User: The target is lysozyme from Liberibacter, possibly a single domain of it.

Target sequence: MKFLTQVFKVSPSLIDAGENRISAIGDFVFNLGIARYRGSTLRKRVDVGDWKSASDECKKWCSAGQEKLRGLVLRRKVEADLLLKD

Starting minibinder: MDEKYEKFLKGIPPSIMEEVSKLFIEGMELMSKLPESKRREFFEKTDELALDVVDEKISAEEAKEKMEEYIKSQ

Modelled complex:
């Protein structure tokens, strides 16, 4: 997928981090975009392999409109859990 | 994240969370088969289906079937 190529260019270490972590960041980037990921503290934690901090940072990205917020909270939780599964 | 959303997450059984996780992963795989112009709508559809599963309006199996039908209709 084209957006996974972008993710690996921004975070090369992710290639070897495990399928769960790749899926989590892929889902995040698909949802919120590569530009937001590139500039995020989440990316910084991913790049150094601090998965606990990455999981905590991921959960913060759920502020939006009212009804769509439940969906973002659920999706961020799934991503945060995947970051800790590997 | 405020306390109402923490309570929302705590109320979801672990087995349901696992099913939602699978739904999102399968959604990404299916979304990759769509033209870029249609991927945002599909992503929003998967959010709606996941919430319907959490709210017990449909089963995880029904949600998966609806995702696949959406893809076929595109």
């Amino acid at each position: 997928m084209k957006f996974l190529t972008q993710v690996f260019k921004v975070s090369p270490s992710l290639i070897d981090a495990g399928e769960n972590r790749i899926s989590a960041i892929g889902d995040f980037v698909f949802n919120l975009g590569i530009a937001r990921y590139r500039g995020s503290t989440l990316r910084k934690r991913v790049d150094v392999g601090d998965w606990k901090s990455a999981s905590d940072e991921c959960k913060k990205w759920c502020s939006a409109g009212q009804e769509k917020l439940r969906g973002l909270v659920l999706r961020r939780k799934v991503e945060a859990d995947l970051l800790l599964k590997d | 994240m405020d306390e109402k959303y923490e309570k929302f997450l705590k109320g979801i059984p672990p087995s349901i969370m696992e099913e939602v996780s699978k739904l999102f992963i399968e959604g990404m795989e299916l979304m990759s088969k769509l033209p870029e112009s249609k991927r945002r709508e599909f992503f929003e559809k998967t959010d709606e289906l996941a919430l319907d599963v959490v709210d017990e309006k449909i089963s995880a199996e029904e949600a998966k079937e609806k995702m696949e039908e959406y893809i076929k209709s595109q």

Model: Every structure and every effect on binding here is a computed prediction, not a measurement.

User: What does the swap Tyr5Ile do to the binder?

Model: It makes a poorer predicted binder. Tyr5, in the binder's first helix, rests against the target's Leu69, Arg70 and Val73, whereas the smaller isoleucine reaches only Val73. A new salt bridge between binder Glu44 and target Lys68 does not appear to compensate. The starting design remains the parent, on which the next step builds.

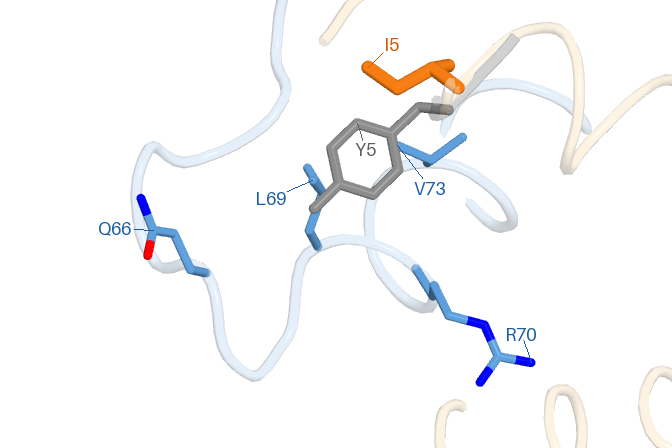
Tyr5Ile near target Leu69, Arg70 and Val73, with the old side chain gray, the new one orange and target residues blue. Only one of the repeated predictions is pictured each time, with dashes for its possible hydrogen bonds; the description keeps to bonds found in a majority of the models.

User: What about Tyr5Ile together with Ser21Leu?

Model: The pair is expected to reduce affinity. In the second helix, Ser21 only grazes target Val78 and Leu82, while leucine settles against both and reaches Lys85. However, Ile5 again gives up target Leu69 and Arg70, and binder Met1 leaves target Lys59. Neither swap is kept.

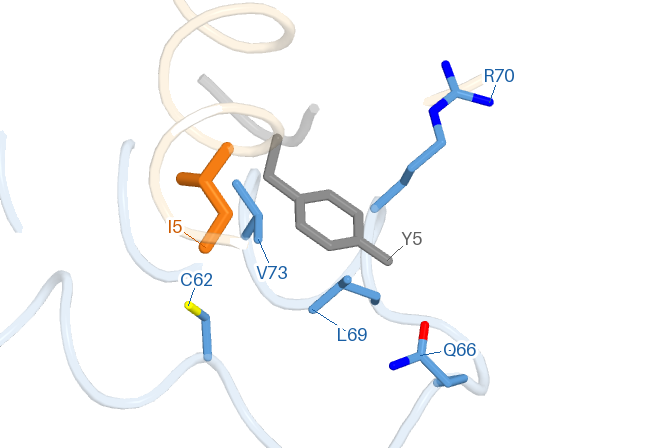
Tyr5Ile beside target Cys62, Leu69, Arg70 and Val73.

User: How do Glu36Lys and Asp47Asn fare?

Model: They are predicted to destabilize the complex greatly, so the parent stands. Both lie in the third helix, where position 36 has no lasting target contact before or after. Asp47 forms a salt bridge with target Arg75; asparagine offers a hydrogen bond instead and touches Gly71. Losing the charge pairing is the likely cause, though this step does not separate the swaps.

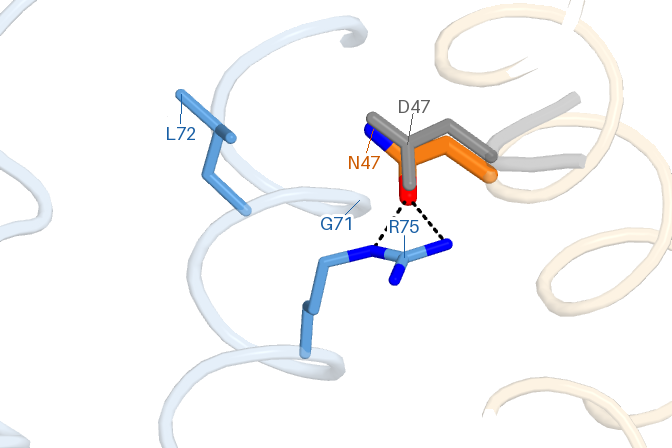
Asp47Asn with target Gly71, Leu72 and Arg75.

User: And Tyr5Ile combined with Phe8Val?

Model: This step is predicted to be harmful and is dropped. In the first helix, Val8 keeps phenylalanine's contact with target Arg70 and adds Val73. Ile5 touches only Val73, and binder Met1 loses target Lys59. Since Tyr5Ile is unfavorable alone, the valine's own effect is unclear.

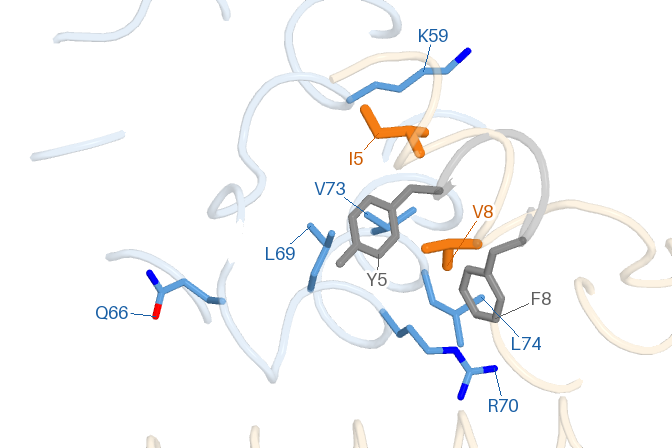
Tyr5Ile and Phe8Val near target Leu69, Arg70, Val73 and Leu74.

User: What happens with Tyr5Asp?

Model: The result is a better predicted binder and becomes the parent. Like isoleucine, aspartate keeps only target Val73. Binder Met1 gains target Lys77, but binder Thr46 loses its hydrogen bond to Arg75, and binder Asp55 its salt bridge to Arg70. These contacts do not readily explain the gain. A negative charge may simply suit this lysine- and arginine-rich part of the target.

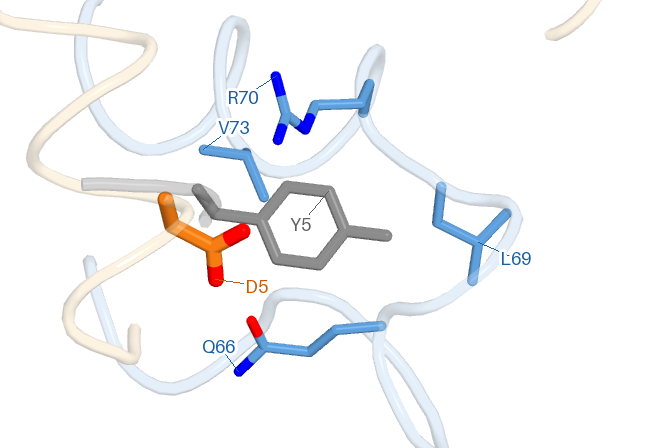
Tyr5Asp facing target Gln66, Leu69, Arg70 and Val73.

User: Does Asp5Glu change anything?

Model: It is predicted to be harmless but no improvement, so Asp5 stays. The longer glutamate still touches target Val73 and forms a salt bridge with Lys68, while binder Met1 loses target Cys62 and Lys77. Either acid seems to serve here.

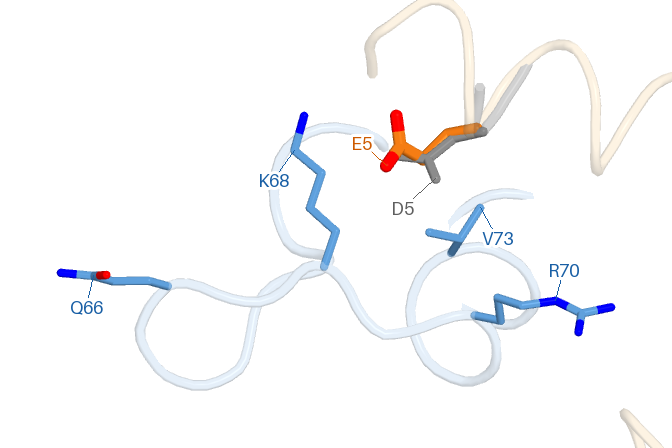
Asp5Glu with target Lys68, Arg70 and Val73.

User: What comes of Met28Leu with Glu48Gln?

Model: Together they are expected to enhance affinity, and both enter the parent. Met28, in the second helix, lies against target Ser23, Gly26, Asp27 and Phe30; leucine keeps all but Ser23. Position 48, in the third helix, has no persistent target contact in either form. The less flexible leucine may suit this patch, but neither swap can be credited alone.

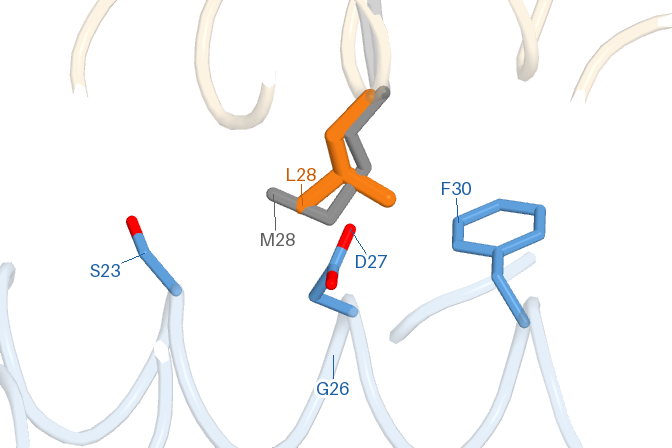
Met28Leu against target Ser23, Gly26, Asp27 and Phe30.

User: How about Leu28Lys and Leu51Met?

Model: They give a far poorer predicted binder and are discarded. Lys28 abandons target Gly26, Asp27 and Phe30 and merely brushes Ser23. In the third helix, Met51 retains leucine's contacts with target Arg70 and Gly71 and adds Leu74. That points to the lysine, probably because a charged side chain is a poor replacement for nonpolar packing against Phe30.

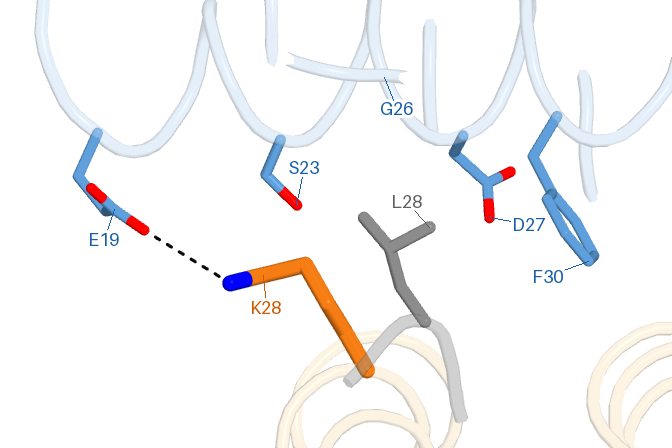
Leu28Lys near target Ser23, Gly26, Asp27 and Phe30.

User: What does Met31Ser do?

Model: It is predicted to stabilize the complex and is carried forward. Met31, in the second helix, leans on target Phe30, which serine scarcely reaches. Less contact does not itself explain a gain. Perhaps the small side chain leaves Phe30 more room among its other binder neighbors.

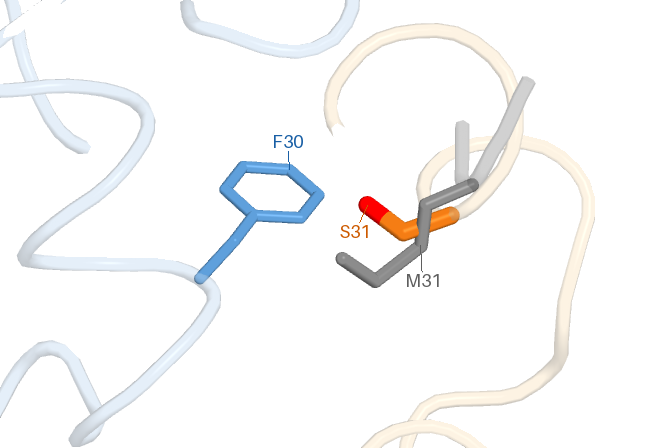
Met31Ser beside target Phe30.

User: And Asp47His?

Model: That swap is expected to reduce affinity sharply, so Asp47 remains. Histidine touches target Gly71, Leu72 and Arg75 and hydrogen-bonds to the arginine, but the salt bridge is gone. Some contacts elsewhere also lapse, including binder Asp5 with target Lys68. As with asparagine, a hydrogen bond seems unable to replace the negative charge.

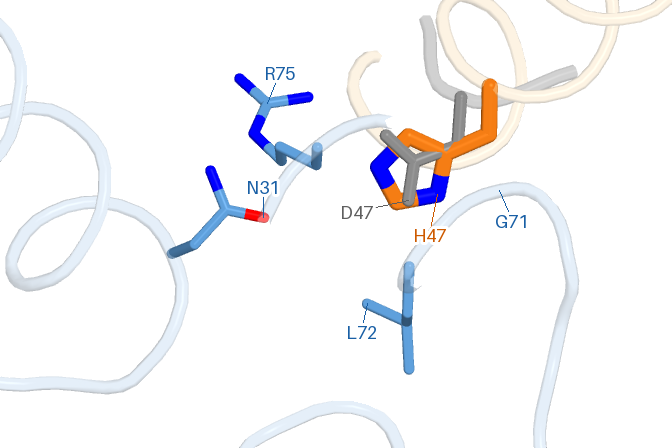
Asp47His among target Asn31, Gly71, Leu72 and Arg75.

User: What is the effect of Phe8Trp plus Ala50Leu?

Model: The combination is predicted to be very harmful and is not adopted. Trp8 extends beyond target Arg70 onto Val73 and Leu74, while position 50, in the third helix, only skims Leu74 either way. Binder Phe24 gains contacts, but binder Met1, Leu9 and Ser21 lose target Lys77, Leu74 and Val78, respectively. Added bulk at either site may shift how the helices sit.

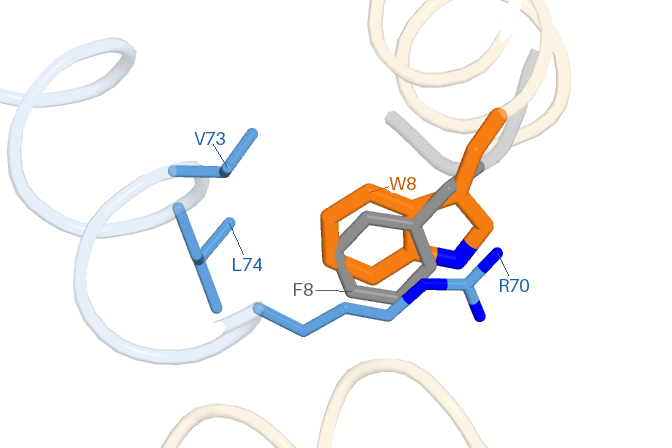
Phe8Trp with target Arg70, Val73 and Leu74.

User: How does Phe43Arg do alongside Ala50Val?

Model: This design is a much poorer predicted binder, leaving the parent unchanged. Phe43, in the third helix, contacts target Phe30, Asn31 and Arg75. Arginine keeps Phe30 and Asn31 and hydrogen-bonds to the Phe30 backbone, but loses Arg75. Val50 makes fuller contact with target Leu74, while the salt bridge from binder Glu18 to target Lys85 disappears. An aromatic ring plausibly suits Arg75 better than another positive charge does, though the valine may share the blame.

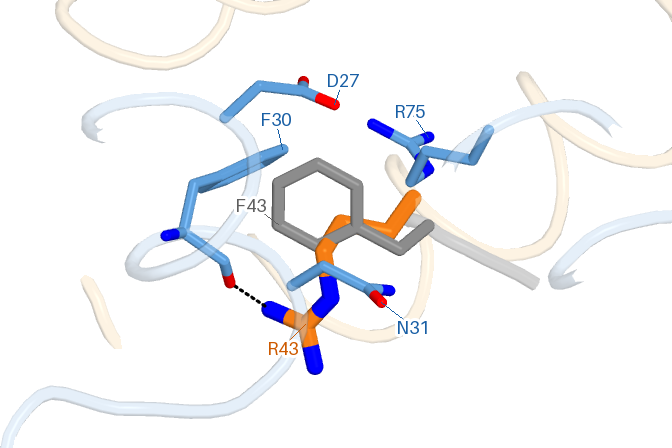
Phe43Arg near target Asp27, Phe30, Asn31 and Arg75.

User: What about Glu29Gln?

Model: It is predicted to be neutral and is not retained. Glu29, in the second helix, hardly meets target Phe3, whereas glutamine rests against it. The added contact apparently counts for little.

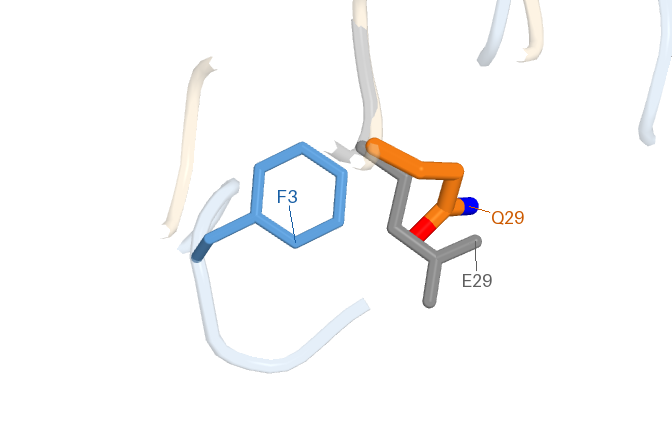
Glu29Gln beside target Phe3.

User: What follows from Leu28Phe and Arg39His?

Model: They are predicted to destabilize the complex severely, and both are dropped. Phe28 keeps leucine's contacts and adds target Met1 and Leu4. In the third helix, His39 keeps arginine's contact with target Phe30 and adds Phe3. Meanwhile, binder Ser32 loses Phe3, and binder Phe43 loses target Arg75. The new rings may make their contacts by displacing more useful ones.

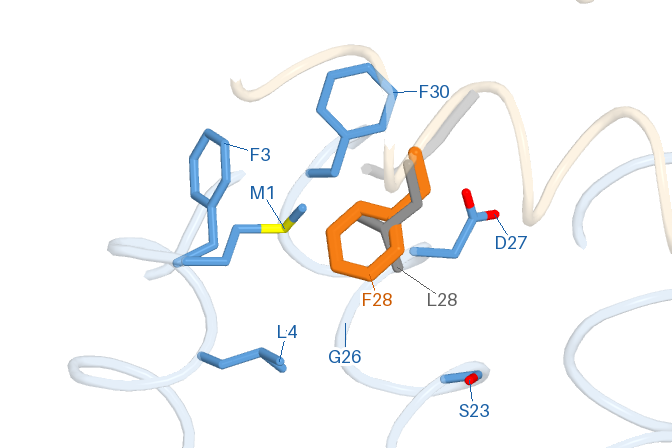
Leu28Phe among target Met1, Phe3, Leu4, Gly26, Asp27 and Phe30.

User: How does Phe24Arg turn out?

Model: It is expected to reduce affinity greatly, so Phe24 stays. This second-helix ring nestles against target Leu74, Arg75 and Val78. Arginine trades Leu74 for Asp27 and brings its positive charge close to Arg75. Repulsion and lost hydrophobic packing probably both contribute.

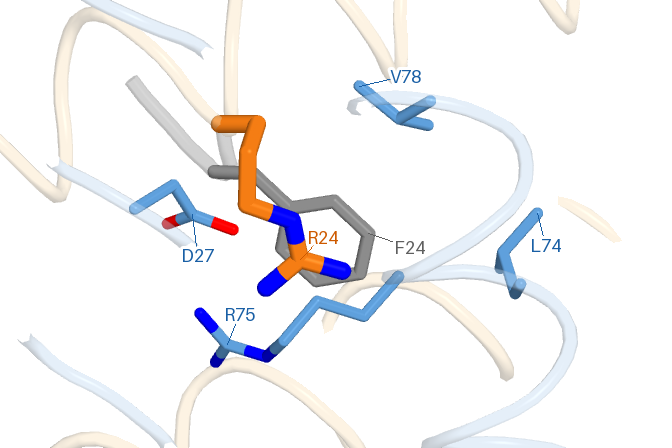
Phe24Arg with target Asp27, Leu74, Arg75 and Val78.

User: And Ile12Ala?

Model: The swap is predicted to be harmful and is set aside. Ile12, in a binder loop, lightly touches target Leu74, and alanine has no lasting contact. Binder Asp55 regains its salt bridge with target Arg70, but binder Met1 loses Cys62 and Val73, and binder Ser21 loses Val78. Isoleucine may therefore matter indirectly, by supporting the binder's shape.

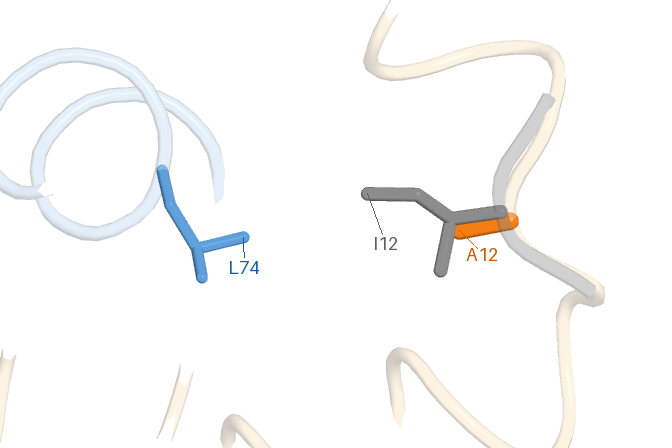
Ile12Ala near target Leu74.

User: What do Leu9Ala and Phe43His do together?

Model: They yield a far poorer predicted binder, so the parent holds. Leu9, in the first helix, spans target Val73, Leu74 and Lys77, while alanine reaches only Lys77. His43, like arginine there, keeps target Phe30 and Asn31 and gains a backbone hydrogen bond but loses Arg75. Both swaps remove nonpolar surface, and either could account for the loss.

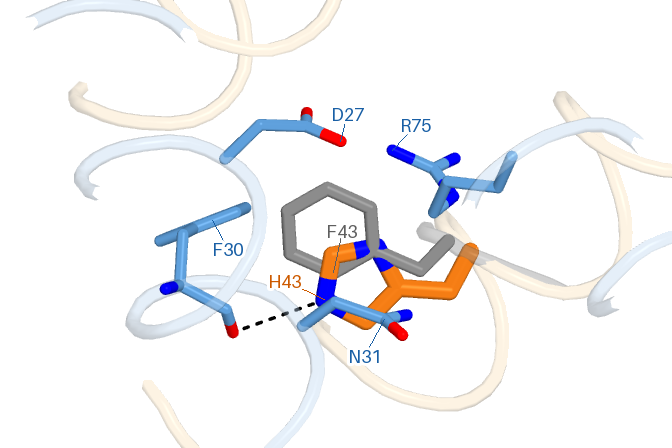
Phe43His facing target Asp27, Phe30, Asn31 and Arg75.

User: What happens with Phe24Tyr?

Model: It is predicted to destabilize the complex, though less than arginine does, and is not kept. Tyrosine preserves the contacts with target Leu74, Arg75 and Val78, so these do not explain the result. Nearby, binder Ser21 loses Val78, and target Ser23 meets binder Leu28 instead of Ile25. The hydroxyl may be awkward to accommodate.

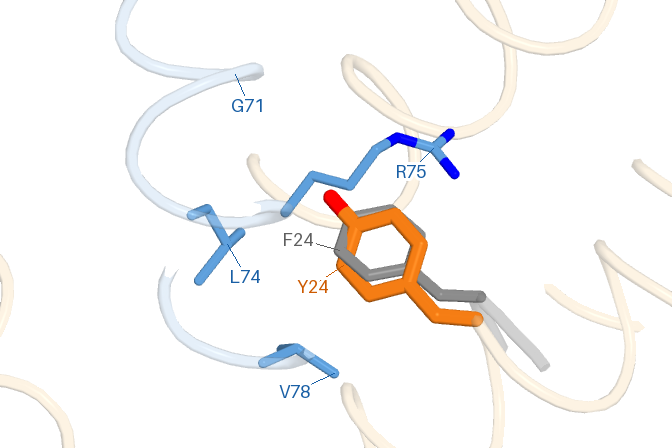
Phe24Tyr with target Gly71, Leu74, Arg75 and Val78.

User: Which design is best overall?

Model: The parent carrying Tyr5Asp, Met28Leu, Met31Ser and Glu48Gln, which is a far better predicted binder than the starting design.

Final sequence: MDEKDEKFLKGIPPSIMEEVSKLFIEGLELSSKLPESKRREFFEKTDQLALDVVDEKISAEEAKEKMEEYIKSQ

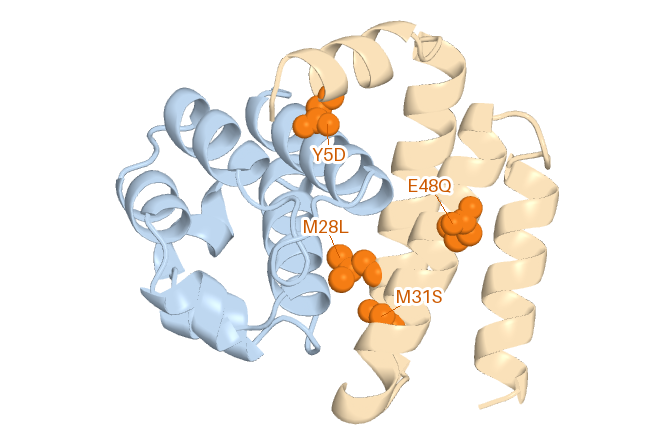
The final complex, with the target pale blue, the binder pale orange and side chains that differ from the start as orange spheres.

User: What does this target want from a binder?

Model: The predictions favor nonpolar packing accompanied by acids that meet the target's positive charges. The clearest preferences surround target Arg75: binder Asp47 supplies a salt bridge, and binder Phe24 covers Leu74, Arg75 and Val78. Position 5 favors aspartate or glutamate, and in the final design Asp5 pairs with target Lys68. Serine is preferred to methionine at 31, and isoleucine to alanine at 12.

Paired swaps suggest, less firmly, keeping binder Phe43 against target Phe30 and Arg75, binder Leu28 against Phe30, and binder Leu9 across Val73 and Leu74.

The predictions argue against removing the charge at 47, placing a positive charge or hydroxyl at 24, and probably placing positive charges at 28 or 43. They also discourage adding bulk just to gain contacts, since the steps containing Trp8 or Phe28 touch more of the target at those positions yet give much poorer predicted binders.